# Mutating a minibinder against a tail-specific protease domain

The surface covered by this 77-residue minibinder consists of an exposed strand edge and neighboring loops on a tail-specific protease domain from Actinomycetes. All structures and binding effects here were computed rather than measured, and the predictions may be mistaken.

Target: MELLGGGVAVVELAPMLFPLEWAAEPLSAALTLASRAQALIVDLRANRGGDPDTVAFICSYLLDERTHLNTMYWRDGERSEQSWSLPHVPGARFGGSKPLYVLSSDNTFSAAEELAYDLQQLGRAVVVGERTRGGAHPCKGWTVHPHLETTVPTGRAINPVSGANWEGTGVQPDVPCTAAESLDQAHALALGRLAG

Starting binder: MDLDDFELDLFYNPEDSSLYVTVFDLKGVFGKYSEYITYIHLRIKDVDEKDVENGNYDFLPYYIEIAVDFIKENFSR

Computed backbone of the complex, before any changes:
């Protein structure tokens, strides 16, 4: 977590959204500290995704109420599983009302795209940067060789607000710019929002 | 196996000695078997970190072919 001028915090999430068992403590510490800021930038430019439970955990710090984030639909069993923000979290929440920006790049992928898309479609965050890679299909894994595991998409995400997902198209930034420019752009937007 | 059919994103984890590969299907090599299969992930185990440091990925076509054959055999309808 880094502090910028004007009461704006930046939390960089890289290179992955690690399994929640590993990620919960450092994420709680970072987001609790960020809760003291007047605005927050979540940097996903170098994040290739990971654990959807970690997405839900992060979102729980950024929303005020238990919120339906996403539904995963698996064709092989005709099953669906909903992802919801948690009713409470350890530490302090940044909350659902202070300005929130998400930085994206053409490398932002999978669960990192879900994090951006869920917050964007809820109207919670402004996505700043580049269109993301477009991987919205949940996967199943197999061991196919003694040295090879393969993970193959077997389902799709369905966002409860849009009724759609980001497969093939990616998350469209609300404020398009290069990834290199996106931090400064989001900082300027945050300062403008706080001044007004 | 022609790697030009794919876009590859590579990440090496020294803690488990595995190369993680996301294979984006540019030419429909495996995507023709299911509308959901626009990319796949590979975990290639027991990869020498020195090969990664030297950019030596001569083993990749072999493992990608195994994964494609698996998809063909299990997702063709």
């Amino acid at each position: 977590m880094e502090l910028l001028g004007g009461g704006v915090a930046v939390v960089e999430l890289a290179p992955m959204l690690f399994p929640l068992e590993w990620a919960a403590e450092p994420l709680s510490a970072a987001l609790t500290l960020a809760s003291r800021a007047q605005a927050l930038i979540v940097d996903l430019r170098a994040n290739r995704g990971g654990d959807p439970d970690t997405v839900a955990f992060i979102c729980s710090y950024l929303l005020d109420e238990r919120t339906h984030l996403n539904t995963m639909y698996w064709r092989d069993g005709e099953r669906s599983e909903q992802s919801w923000s948690l009713p409470h979290v350890p530490g302090a929440r940044f909350g659902g009302s202070k300005p929130l920006y998400v930085l994206s790049s053409d490398n932002t992928f999978s669960a990192a795209e879900e994090l951006a898309y869920d917050l964007q479609q809820l109207g919670r965050a402004v996505v700043v940067g580049e269109r993301t890679r477009g991987g919205a299909h949940p996967c199943k894994g197999w061991t196919v060789h003694p040295h090879l595991e393969t993970t193959v998409p077997t389902g799709r995400a369905i966002n409860p607000v849009s009724g759609a997902n980001w497969e093939g198209t990616g998350v469209q930034p609300d404020v398009p710019c290069t990834a290199a420019e996106s931090l400064d752009q989001a900082h300027a937007l945050a300062l403008g929002r706080l001044a007004g | 196996m022609d790697l030009d059919d794919f876009e590859l994103d590579l990440f090496y984890n020294p803690e488990d000695s595995s190369l993680y590969v996301t294979v984006f299907d540019l030419k429909g090599v495996f995507g023709k078997y299911s509308e959901y299969i626009t990319y796949i992930h590979l975990r290639i185990k027991d990869v020498d970190e020195k090969d990664v440091e030297n950019g030596n990925y001569d083993f990749l076509p072999y493992y990608i072919e195994i994964a494609v054959d698996f998809i063909k055999e299990n997702f063709s309808r």

The binder's third strand paired with the target's strand around Glu149 and Thr151. Its second helix lay against the target's Trp142, His145 and Leu148, while its first two strands reached Arg48, Phe109 and Arg133. Each round was compared with the working design, the best one so far.

## Round 1: H41F

The binder's His41, in the third strand, lay against the target's Thr151 and made backbone hydrogen bonds with it and Thr150. With phenylalanine there, the modelled interaction got stronger, and H41F entered the working design. Phe41 kept the Thr151 contacts and added the target's Phe109 and Cys139, whose nonpolar side chains probably suit a larger, more hydrophobic ring.

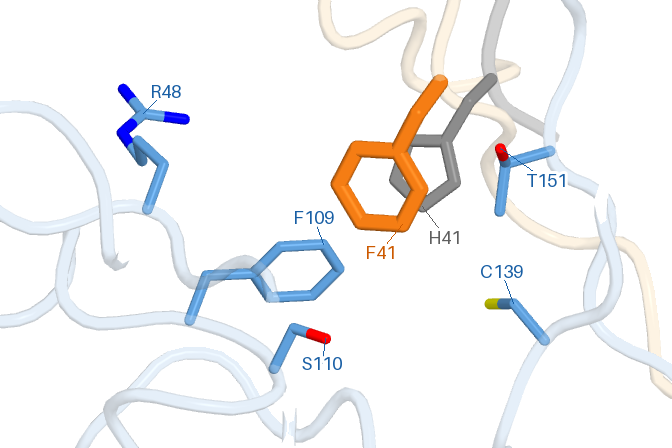
H41F near the target's Phe109, Cys139 and Thr151, with the old side chain gray, the new one orange and target residues blue. Each close-up shows one of several predicted models, with close polar atoms joined by dashes; only those that persist from model to model count as bonds in the text.

## Round 2: F24I, L42V and F75Y

The binder's Phe24 touched the target's Phe109 and Arg133, Leu42 touched Leu148 and Thr150, and Phe75 touched Trp142, Val152 and Thr154. Together, the mutations were predicted to be damaging and were dropped. Val42 kept its partners, but Ile24 lost Phe109, and Tyr75 traded Trp142 and Thr154 for the target's Arg75. Reduced aromatic packing may have been responsible.

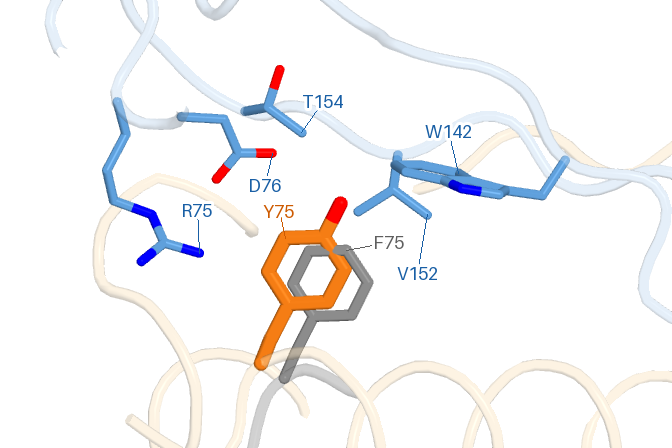
F75Y beside the target's Arg75, Trp142, Val152 and Thr154.

## Round 3: S34N

Ser34, in a binder loop, had no steady partner. Asparagine left the modelled interaction essentially unchanged and was not kept. It found no partner either, which may explain the indifference.

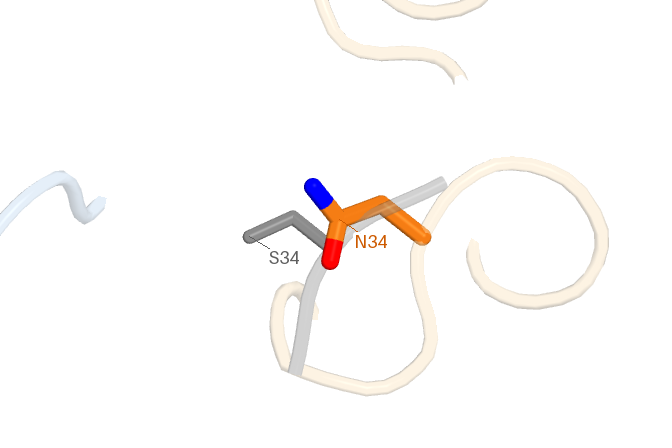
S34N, with no target residue near enough to draw.

## Round 4: D46S

The binder's loop residue Asp46 rested on the target's His147 and hydrogen-bonded to it. Serine was predicted to be tolerated, but the working design stayed as it was. Ser46 only grazed His147, suggesting that the hydrogen bond contributed little.

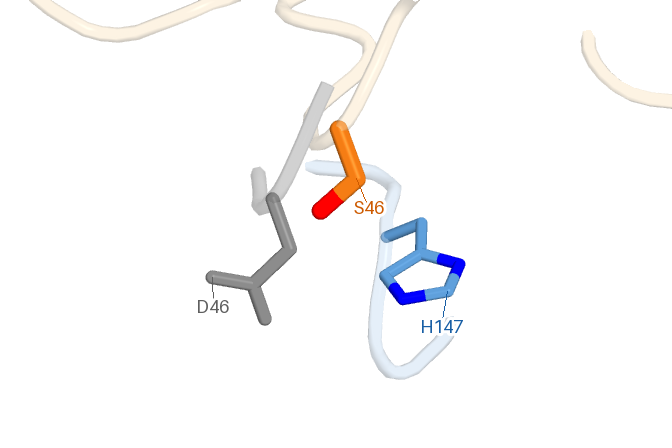
D46S next to the target's His147.

## Round 5: L42H

The binder's Leu42 sat in the paired strand, against the target's Leu148 and Thr150. Histidine made the modelled interaction much weaker and was rejected. No reliable bound arrangement emerged, so its contacts are unknown. A polar ring may fit poorly where an aliphatic side chain had been buried.

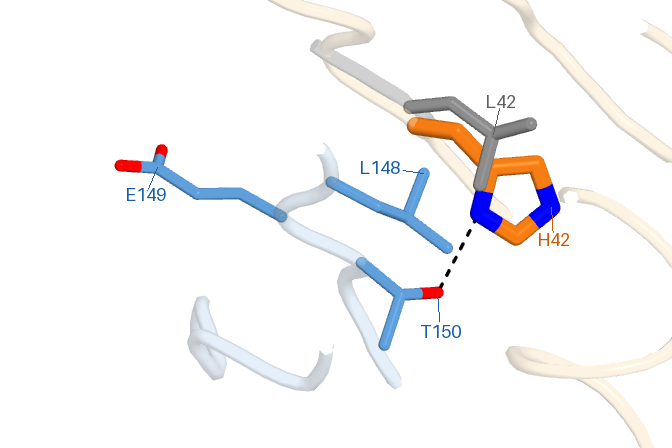
L42H by the target's Leu148, Glu149 and Thr150.

## Round 6: F41L, A67D and F75Y

The binder's Phe41 touched the target's Phe109, Cys139 and Thr151, Ala67 in the second helix grazed Leu148 and Thr150, and Phe75 lay on Trp142, Val152 and Thr154. The combination was predicted to be severely damaging and was discarded. Leu41 lost Phe109 and Cys139, while Tyr75 kept its partners. Asp67 hydrogen-bonded to Thr150, which the binder's Leu42 no longer touched. Lost packing and a partly buried charge could both have contributed.

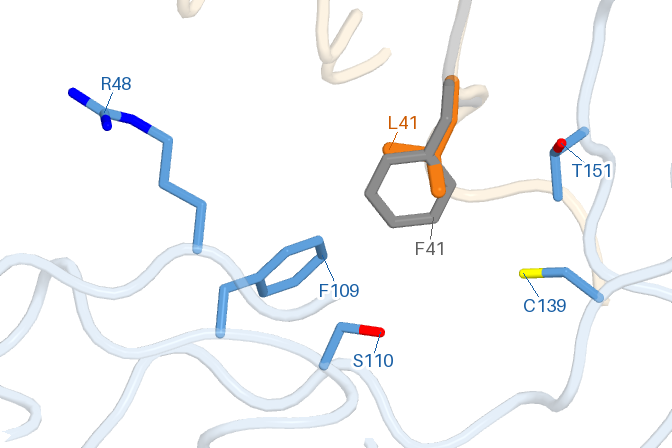
F41L near the target's Phe109, Cys139 and Thr151.

## Round 7: I37D

Ile37, in a binder loop, packed against the target's Val152. The modelled interaction weakened with aspartate, so isoleucine stayed. Asp37 had no steady partner, probably because a short, charged side chain prefers water to a valine surface.

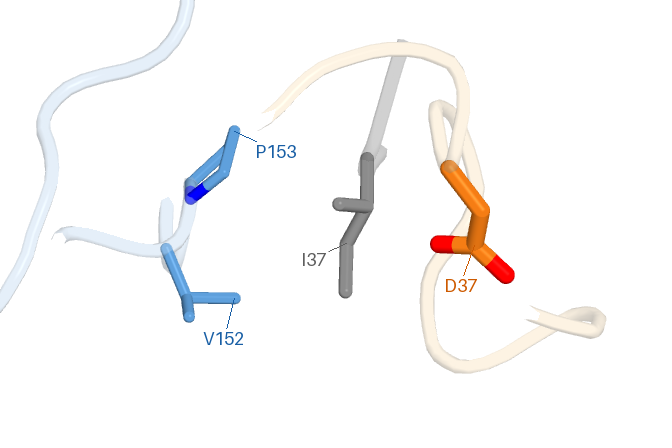
I37D beside the target's Val152 and Pro153.

## Round 8: Y20G, Y39R and K45I

The binder's Tyr20 had no steady partner. Its Tyr39 touched the target's Phe109, Gly135 and Pro153 and hydrogen-bonded to the His137 backbone, while its Lys45 paired with His147 and formed a salt bridge to Glu149. The set was predicted to be tolerated without any clear gain, and was not adopted.

Gly20 touched nothing, and Ile45 kept His147 but lost the salt bridge. Arg39 bonded to the target's Gly134 backbone and formed a salt bridge with Glu167, perhaps offsetting the lost ring. The binder's salt bridges to Arg48 and Arg133 also disappeared.

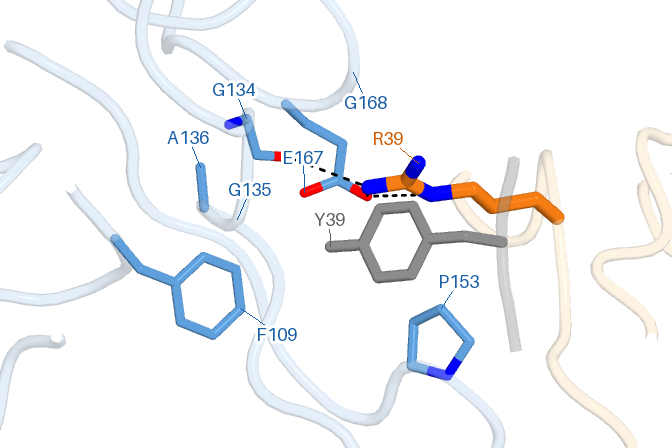
Y39R among the target's Phe109, Gly134, Pro153 and Glu167.

## Round 9: R43Y

The binder's Arg43 met the target's Glu149 through backbone pairing, packing and a salt bridge. Tyrosine made no appreciable difference to the modelled interaction and was left out. Pairing and packing survived, while the Glu149 salt bridges from both Arg43 and the binder's Lys45 vanished. The backbone seemed to matter more here than charge.

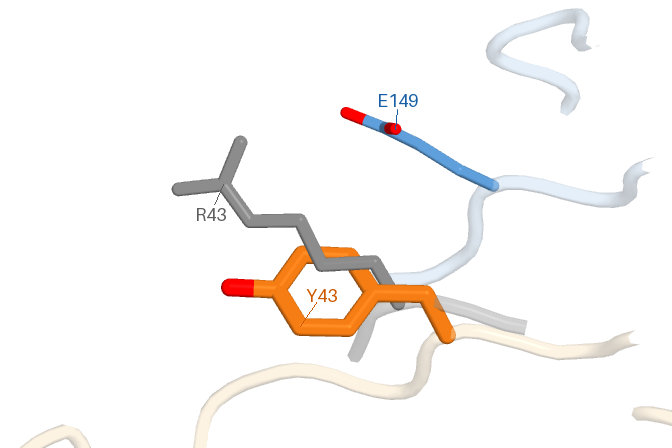
R43Y against the target's Glu149.

## Round 10: F41L

This time only the binder's Phe41 changed, removing the ring that touched the target's Phe109, Cys139 and Thr151. Leucine was predicted to be damaging and was rejected, although the drop was smaller than in round 6. Leu41 retained only Thr151, so hydrophobicity apparently needed the reach of a large ring.

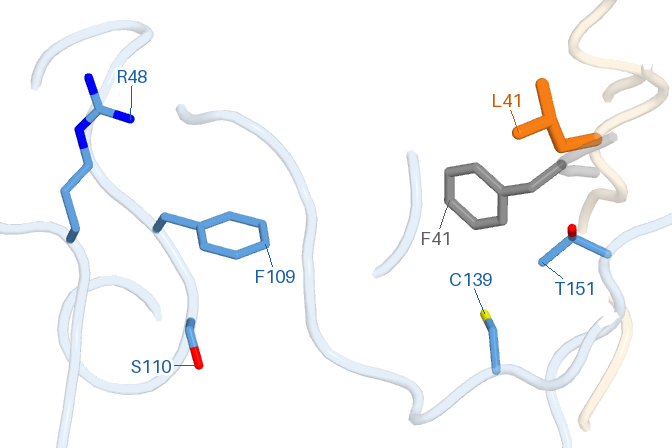
F41L with the target's Phe109, Ser110, Cys139 and Thr151.

## Round 11: L42V

The binder's Leu42, lying on the target's Leu148 and Thr150, was now shortened on its own. The modelled interaction held steady, and the working design kept leucine. Val42 preserved both contacts, suggesting that either aliphatic residue fits and that the loss in round 2 involved the other mutations.

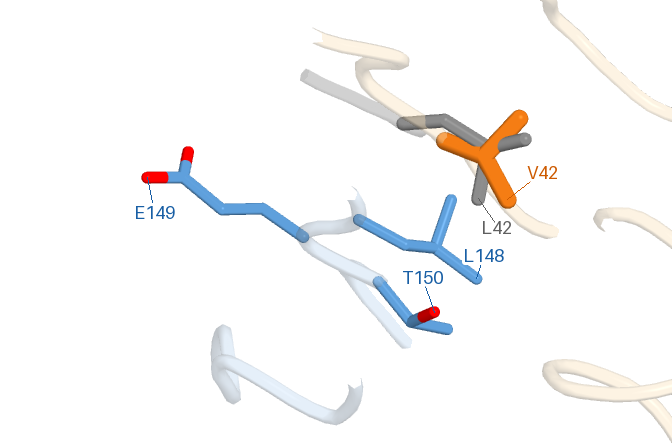
L42V by the target's Leu148 and Thr150.

## Round 12: F24I, I44Y and Y62T

The binder's Phe24 touched the target's Phe109 and Arg133, Ile44 grazed His147 and Leu148, and Tyr62 hydrogen-bonded to His145. These mutations weakened the modelled interaction and were set aside. Tyr44 settled against His147, but Thr62 lost its partner and Ile24 merely brushed Arg133. Both sets containing F24I fared worse, which casts suspicion on it without isolating it.

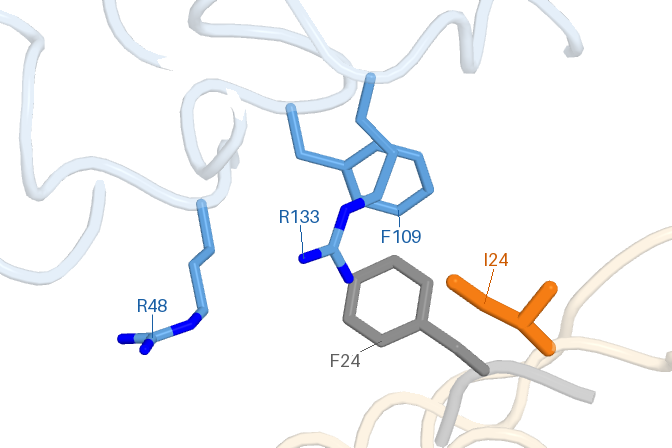
F24I near the target's Arg48, Phe109 and Arg133.

## Round 13: N13L

Asn13, in the binder's first strand, had no steady target contact. Leucine was predicted to be highly advantageous and joined H41F in the working design. Leu13 packed against Phe18 in a target loop, probably extending the interface by covering an aromatic surface that polar asparagine had left unused.

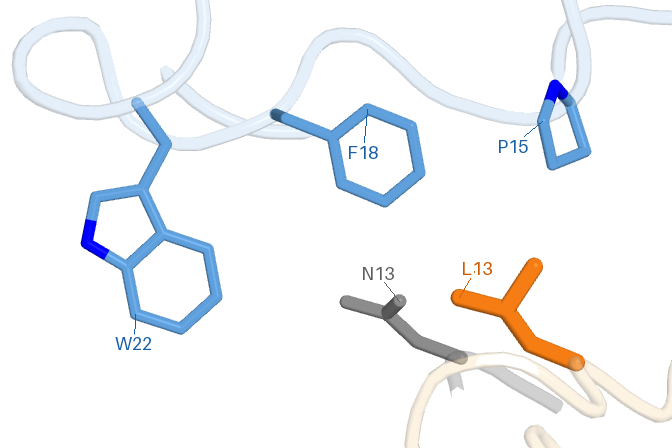
N13L beside the target's Pro15, Phe18 and Trp22.

## Round 14: L26K

The binder's loop residue Leu26 made no lasting contact with the target. Lysine was predicted to be neutral and was not carried forward. It also stayed clear of the target, which probably made the added charge unimportant.

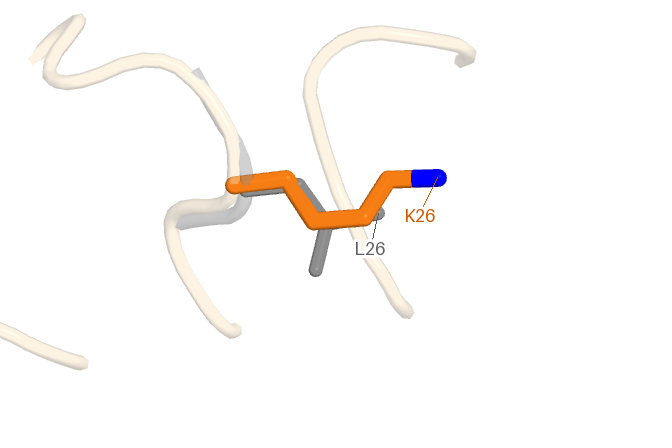
L26K, with no target residue within drawing range.

## Round 15: Y39H

In the working design, the binder's Tyr39 touched the target's Phe109, Gly135 and Pro153 and hydrogen-bonded to Glu167 and the backbone of Ala136 and His137. With histidine, the modelled interaction became far weaker, so tyrosine remained. His39 still touched Phe109 and Pro153 but made no hydrogen bonds. Tyrosine, like arginine in round 8, was apparently long enough to reach polar partners that histidine missed.

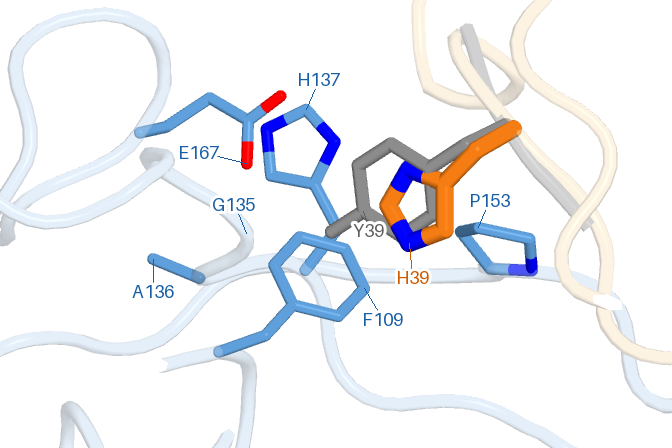
Y39H among the target's Phe109, Ala136, His137, Pro153 and Glu167.

## Round 16: T22N, S34N and R77Q

The binder's Thr22, in the second strand, touched the target's Phe109, Ser34 grazed Arg75, and the terminal Arg77 had no steady partner. The trio was predicted to be advantageous and entered the working design. Asn22 still touched Phe109, while Asn34 and Gln77 had no steady contacts. Elsewhere, the binder's Tyr39 gained packing on Glu167 and its Phe41 on Ser110, but other contacts were lost. These shifts do not clearly explain the gain, and no single mutation can be credited.

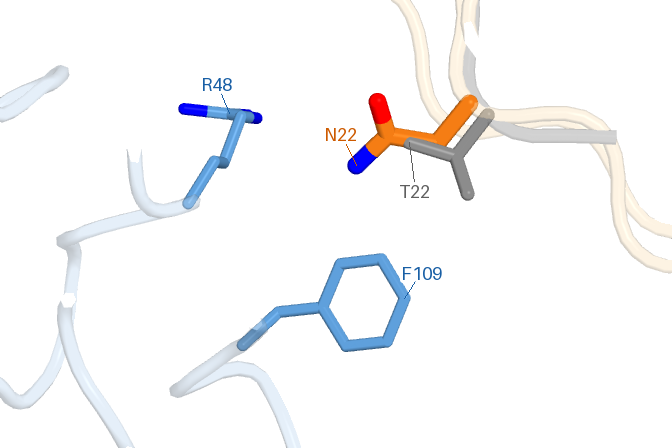
T22N near the target's Arg48 and Phe109.

## What this target wants from a binder

The best design carried N13L, T22N, S34N, H41F and R77Q. Its modelled interaction was much stronger than that of the starting binder, with a confidently predicted interface.

Final binder: MDLDDFELDLFYLPEDSSLYVNVFDLKGVFGKYNEYITYIFLRIKDVDEKDVENGNYDFLPYYIEIAVDFIKENFSQ

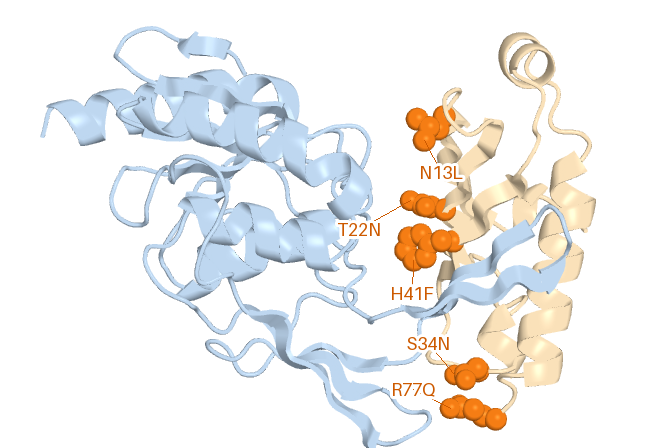
The final complex, with the target pale blue, the binder pale orange and the side chains that differ from the start as orange spheres.

The predictions favored a binder strand paired with the target's strand edge and flanked by nonpolar packing. The clearest gains came from leucine at binder position 13, against the target's Phe18, and phenylalanine at 41, against Phe109 and Cys139. Binder position 39 favored a long hydrogen-bonding side chain reaching Glu167 and the nearby backbone. Positions 37 and 42 suited aliphatic residues, facing the target's Val152 and Leu148 respectively. The binder's Phe24 and Phe75 seemed worth keeping, although they were changed only in combinations.

The predictions disfavored aspartate at binder position 37, histidine at 39 or 42, leucine at 41 and, less certainly, a charge at 67. The substitutions tried singly at 26, 34, 43 and 46 made little predicted difference, even where a salt bridge or hydrogen bond was lost.